User: I have a 73-residue minibinder against a bacterial pyrimidine/purine nucleoside phosphorylase.

Target: MSQFDNVSVIKEANVYFDGKCVSHTVIQADGTRKSVGVILPAKLVFNTGAPEIMELLAGQCRVTLAGETESKTYGGGQSFDVPGNSSFEIEVTETLHYVCHFG

Starting binder: GRYRRRRPLSAREERMYQELTRLADSKDPAMQLFIQVVRPGGSMTDAEFYRMLARIRRRYGARAARLARALLA

Predicted structure:
Amino acid sequence: MSQFDNVSVIKEANVYFDGKCVSHTVIQADGTRKSVGVILPAKLVFNTGAPEIMELLAGQCRVTLAGETESKTYGGGQSFDVPGNSSFEIEVTETLHYVCHFG
Amino acid sequence: GRYRRRRPLSAREERMYQELTRLADSKDPAMQLFIQVVRPGGSMTDAEFYRMLARIRRRYGARAARLARALLA
Repeated sequence: MSQFDNVSVIKEANVYFDGKCVSHTVIQADGTRKSVGVILPAKLVFNTGAPEIMELLAGQCRVTLAGETESKTYGGGQSFDVPGNSSFEIEVTETLHYVCHFG
Repeated sequence: GRYRRRRPLSAREERMYQELTRLADSKDPAMQLFIQVVRPGGSMTDAEFYRMLARIRRRYGARAARLARALLA
């Protein structure tokens, strides 16, 4: 079981896409931000600013990165990288539990 | 709209952009709109701009809002 230690949690939740994506921002001691949350079954598109690592703790999804024609399936215990200034489509088939790492 | 980006970012502006994207959650619709206009170029209406800016300020603070404004002004 993984956990964050000694972080600040922003009390107001992030509620996106009519509740399909819900997270809290955590702030580490050095000021690094991460988001921890869930994505319910849905098909969504996200644009990236900074590079992201999507660490999946549980669930199942299919991801297509911008510029690619093939999708890949991911589940708990896996992660995928998204370049900055890009996008990805994500089809969630079992509710995802995730950590998003920026930078 | 008045708020647009038609040129590539300068080195200084790139550093501002990267700082903003570290301060804010890119999944936030305000940030999604900001990113879509700033990087490939585009525009937003005055109403969209002020709503985006207000949301960024409320959720991520005054510095984040100043960065967003500067990159679109």

How does it sit on the target?

Model: It has no reliable placement, so its contacts are unknown. Structures and binding outcomes here are all computer predictions, not measurements. Each trial is compared with the baseline, the best design so far.

User: If I drop the mutation T21V, in the binder's first helix, would I miss a better binder?

Model: No, predicted binding is about the same. Valine replaces threonine's hydroxyl with a methyl group, and the placement stays uncertain. The starting design remains the baseline.

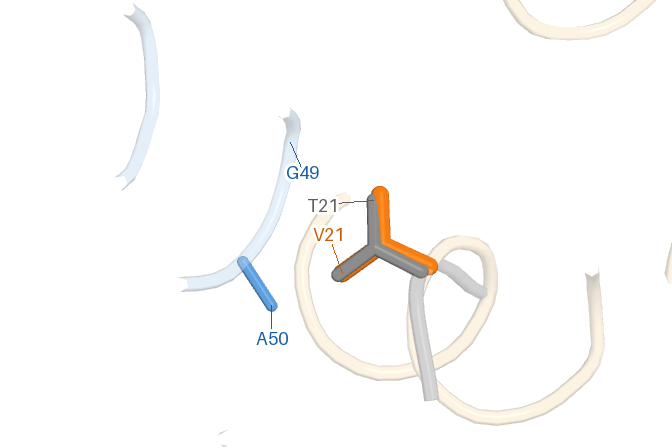
T21V with target G49 and A50; in close-ups the old side chain is gray, the new one orange and target residues blue. Dashes in these pictures mark polar contacts in a single prediction; the text goes by what most predictions agree on, which may be fewer bonds.

User: Does P29I, in the binder's second helix, disrupt association?

Model: Yes, association is predicted to weaken. There are no dependable contacts to explain it, though proline can help start a helix, and isoleucine lacks its backbone constraint.

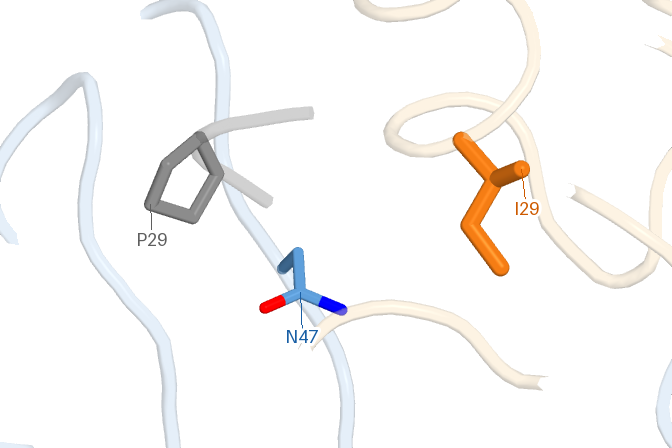
P29I with target N47, the old binder laid onto the new pose.

User: What verdict would you give L23S, in the first helix?

Model: Unfavourable; modelled binding goes down, and the pose is still unresolved. A small polar serine might support the helix and its packing less well than leucine.

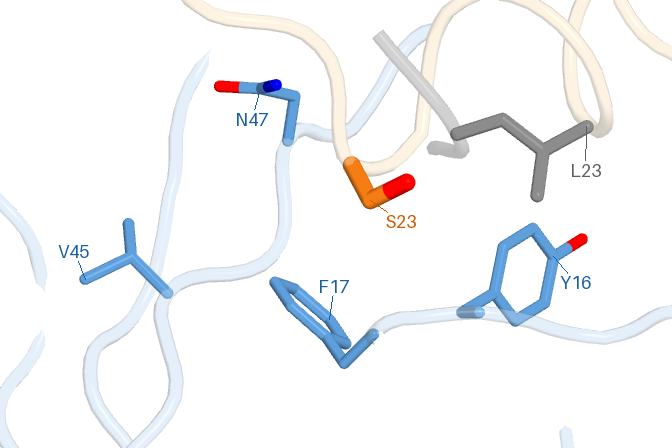
L23S with target Y16, F17, V45 and N47, the old binder laid onto the new pose.

User: Does R39N, in the second helix, improve binding, or is it a liability?

Model: It's a predicted liability. Asparagine gives up arginine's reach and positive charge, but without a trustworthy pose I can't say whether either is responsible.

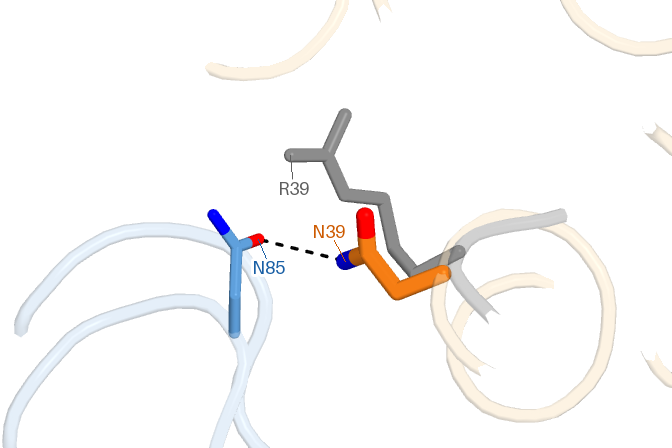
R39N with target N85.

User: Is binding gained or reduced with D25V, in the loop between those helices?

Model: Reduced, by prediction. Contacts remain unknown, though branched, nonpolar valine may suit this turn less well than aspartate.

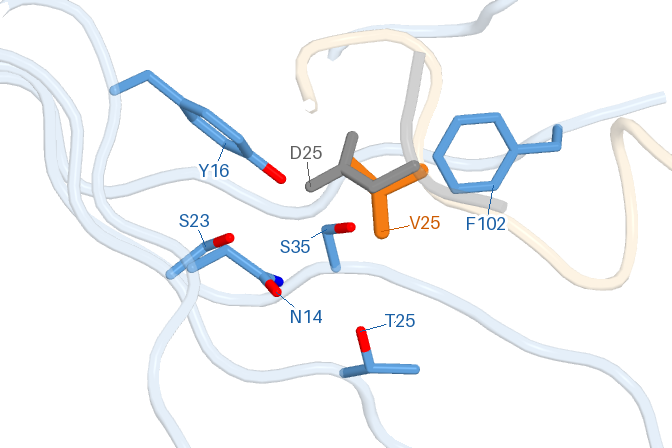
D25V with target N14, Y16, S23, T25, S35 and F102.

User: Does D28N, in the same loop, leave binding intact?

Model: No, it is expected to impair binding. Asparagine is similar in size but neutral, so the negative charge may matter, although neither design docks clearly enough to show how.

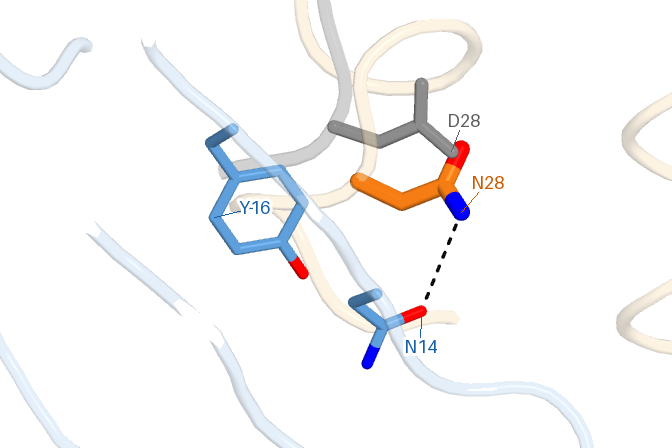
D28N with target N14 and Y16.

User: Would leaving out Q32E, in the second helix, mean missing a better binder?

Model: No, drop it; computed binding declines. Glutamate adds a charge and loses the amide's ability to donate hydrogen bonds. With the placement unsettled, the cause stays open.

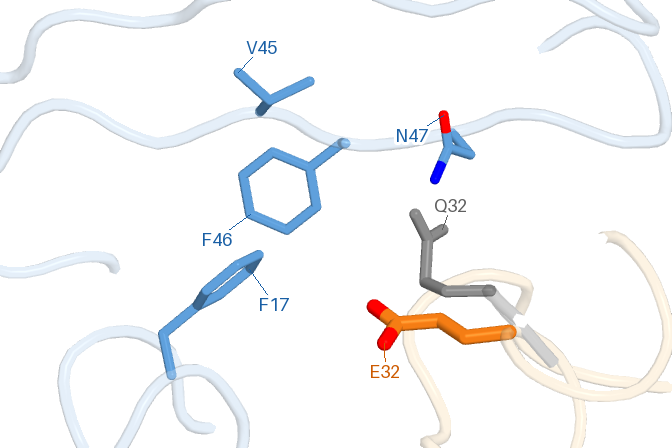
Q32E with target F17, V45, F46 and N47.

User: Does R55S, in the third helix, disrupt association with the target?

Model: No, predicted association improves, and R55S becomes the baseline. The binder now takes a definite pose, yet its S55 makes no consistent target contact, so direct contacts don't explain the gain. Removing a bulky positive side chain from an arginine-rich helix may ease crowding or repulsion.

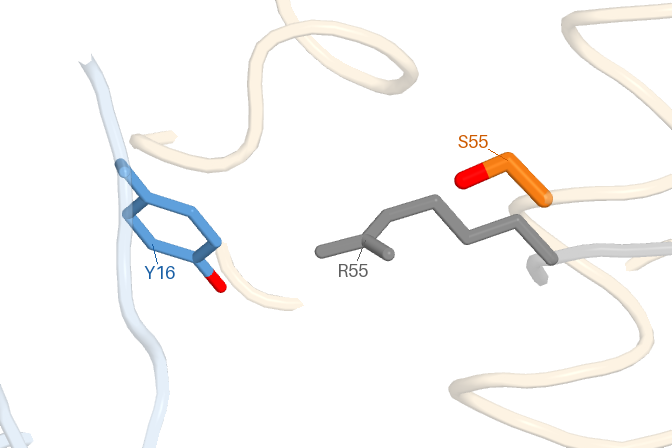
R55S with target Y16.

User: On this baseline, binder T21 just grazes target G49 and A50. What is your verdict on T21V here?

Model: Neutral; predicted binding is about flat, and the baseline stays. Valine only brushes target A50, probably burying too little surface to matter.

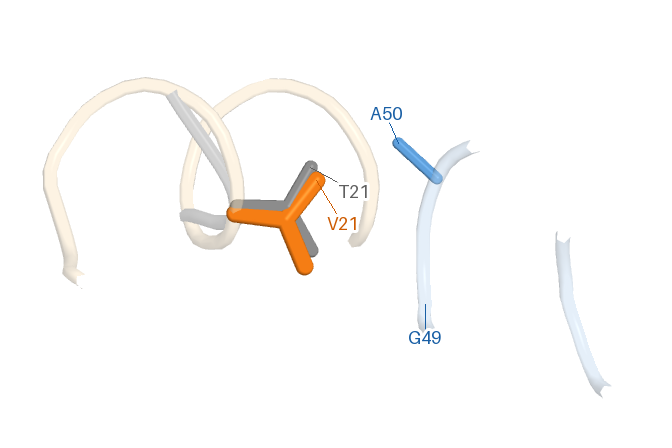
T21V with target G49 and A50.

User: The binder's loop residue K27 rests against target Y16, F46, M54 and Y98 and forms a salt bridge with E52. Is K27Y an improvement or a liability?

Model: A serious liability in the prediction, and the defined pose is lost. Lysine seems to suit this site twice over: its slender carbon chain lies among hydrophobic side chains while its charged tip reaches the glutamate. Tyrosine is bulkier and cannot make that salt bridge.

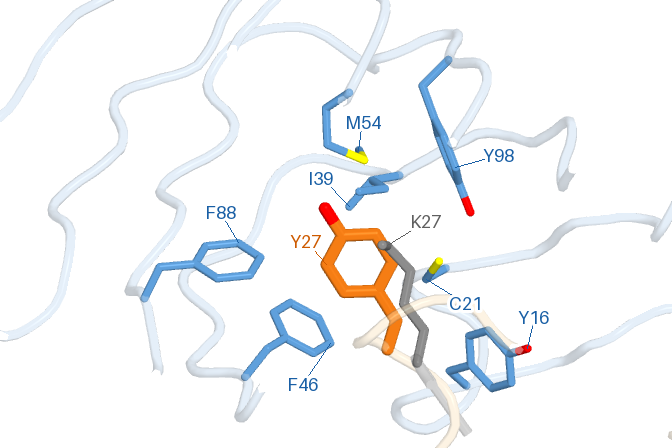
K27Y with target Y16, C21, I39, F46, M54, F88 and Y98.

User: Binder M31, in the second helix, has no regular partner on the target. Is binding gained or reduced with M31L?

Model: Modelled binding is reduced, and the placement becomes uncertain. Interface contacts don't account for this; branched leucine may fit the binder's own interior less well than flexible methionine.

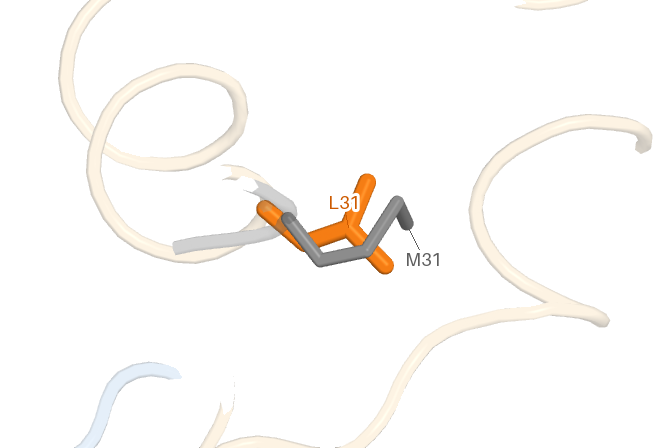
M31L, with no target residue close enough to draw.

User: Binder D28 lies against target Y16. Does D28V leave binding intact?

Model: No, predicted binding falls sharply, leaving no reliable pose. Since asparagine also fares worse here on the starting design, the carboxylate itself may matter, perhaps by stabilising the start of the second helix and positioning binder K27.

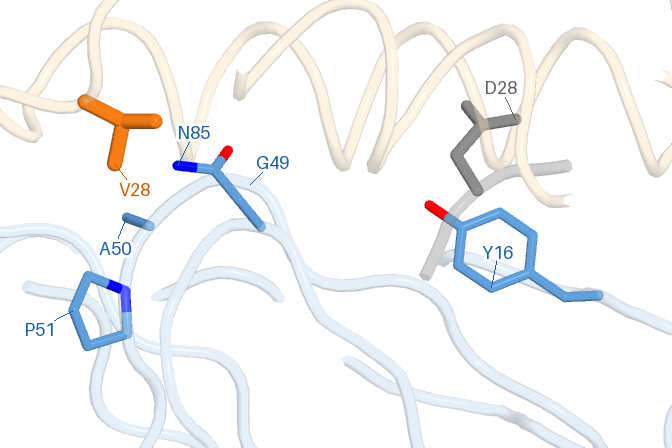
D28V with target Y16, G49, A50, P51 and N85, the variant laid onto the earlier design's pose.

User: Binder L23 makes only glancing contact with target R33. Would I miss a better binder by discarding L23E?

Model: No, discard it; computed binding declines steeply. Glutamate could in principle pair with that arginine, but the binder no longer settles in one place. Both serine and glutamate do worse than leucine, which suggests that the binder's fold needs a hydrophobic residue here.

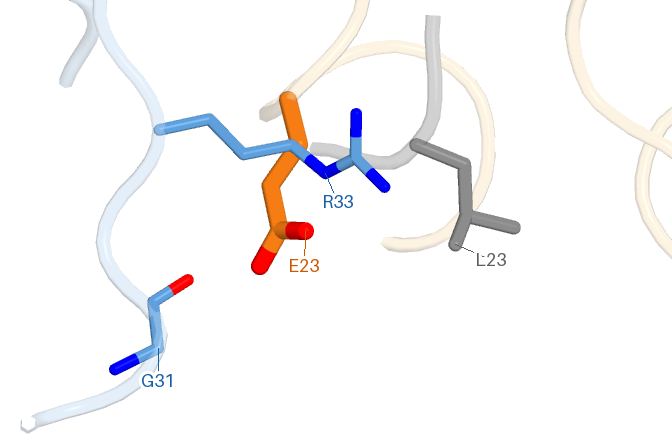
L23E with target G31 and R33, the variant laid onto the earlier design's pose.

User: Back at binder K27, with its hydrophobic neighbours and salt bridge to target E52, does K27M disrupt association?

Model: Yes, severely, according to the prediction, and no clear pose remains. Methionine keeps a long, unbranched shape but has no charge. Taken with K27Y, this suggests that hydrophobic packing alone is insufficient and the positive tip is important.

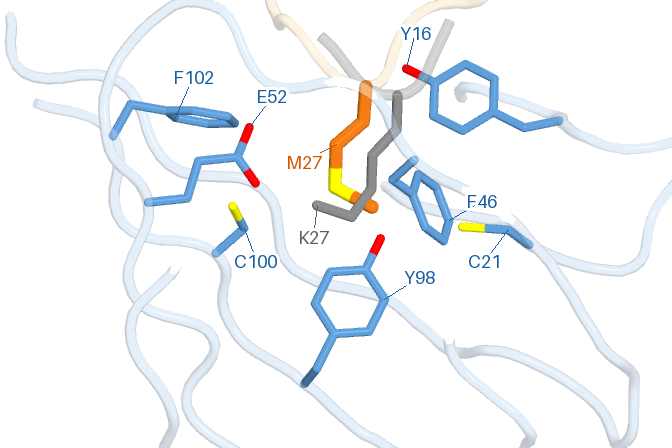
K27M with target Y16, C21, F46, E52, Y98, C100 and F102.

User: Binder P40, in the loop after the second helix, has no persistent target contact. How would you judge P40L?

Model: Favourably; predicted binding goes up, making P40L+R55S the baseline. Leucine nestles against target N47, N85 and S86. Elsewhere, binder Q32 gains a backbone hydrogen bond with target N47, and binder R39 gains packing against target N85. Leucine's longer reach, or a backbone freed from proline's ring, may let this region fit more closely.

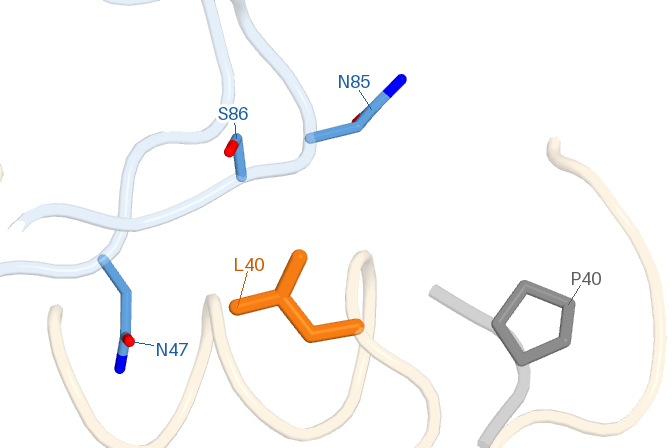
P40L with target N47, N85 and S86, the old binder laid onto the new pose.

User: Binder R39 now both leans on target N85 and hydrogen-bonds to it. Does R39G help binding or hurt it?

Model: It hurts predicted binding greatly, and the placement is no longer dependable. Glycine removes the side chain and can loosen a helix. Asparagine, also shorter and a poorer helix former, loses on the starting design too, so arginine may provide both reach and helix stability.

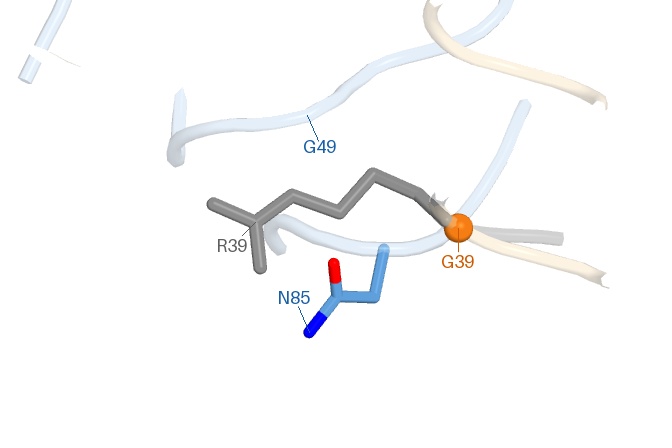
R39G with target G49 and N85, the variant laid onto the earlier design's pose.

User: In P40L+R55S, binder T21 only skims target R33. Is binding gained or reduced with T21V?

Model: Gained, by a large predicted margin, so T21V joins the baseline. Valine sits against target G49, and the pose shifts. Binder D25 gives up its hydrogen bond and packing with target Y16, instead hydrogen-bonding to target S35 and lying against C100 and F102. Binder Y17 loses its packing with target G49.

Glycine leaves its backbone accessible, which may suit a compact nonpolar neighbour, though the gain could owe as much to the rearrangement. Because the same mutation is neutral on both earlier baselines, its benefit appears to depend on the fit that comes with adding P40L.

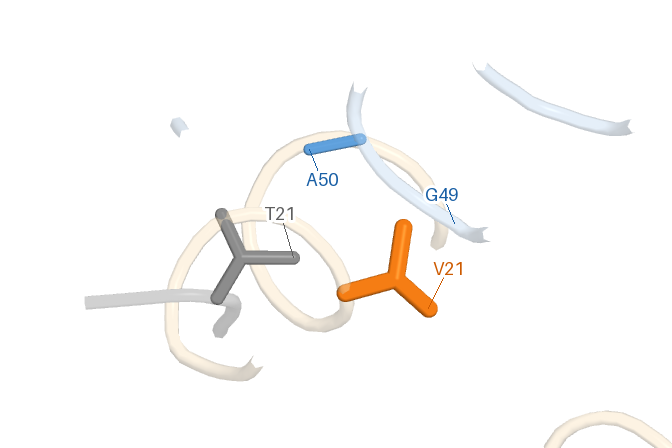
T21V with target G49 and A50.

User: Which design is best overall?

Model: T21V+P40L+R55S, which has a confidently modelled interface and is predicted to bind far better than the start.

Final binder: GRYRRRRPLSAREERMYQELVRLADSKDPAMQLFIQVVRLGGSMTDAEFYRMLASIRRRYGARAARLARALLA

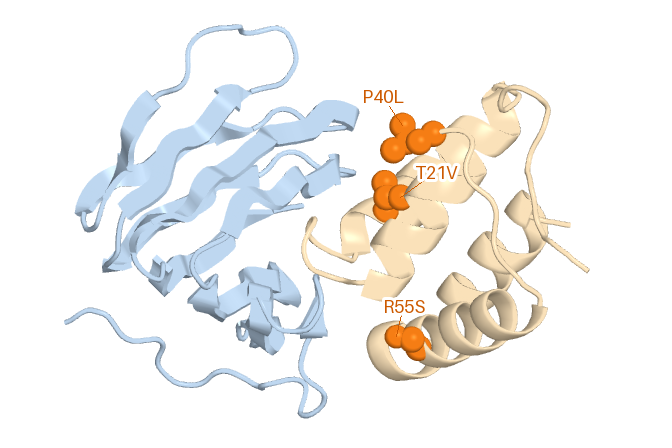
The final complex, with the target pale blue, the binder pale orange and the side chains changed by T21V+P40L+R55S as orange spheres.

User: What does this target want from a binder?

Model: The predictions favour a loop that presents lysine at binder position 27, lying along target C21, F46, M54 and Y98 and pairing with E52. Small polar residues accompany it: binder D25 hydrogen-bonds to target S35, while binder S26 hydrogen-bonds to target E52 and touches F46 and T48.

Around that loop, they favour nonpolar side chains, with binder V21 on target G49, binder P29 on target N14 and Y16, and binder L40 on target N47. Binder Q32 adds hydrogen bonds to that same asparagine, a role suited to a neutral amide. In the third helix, binder R58 forms a salt bridge with target E12, binder R59 hydrogen-bonds to target N14 and the E12 backbone, and binder Y60 meets target R33, though no trial tests those positions.

The predictions argue against removing the charge at binder K27, D25 or D28, adding one at Q32, making L23 polar, shortening R39 or swapping P29 for isoleucine. They also prefer methionine to leucine at binder position 31 and serine to arginine at 55, so residues without lasting target contacts deserve care too.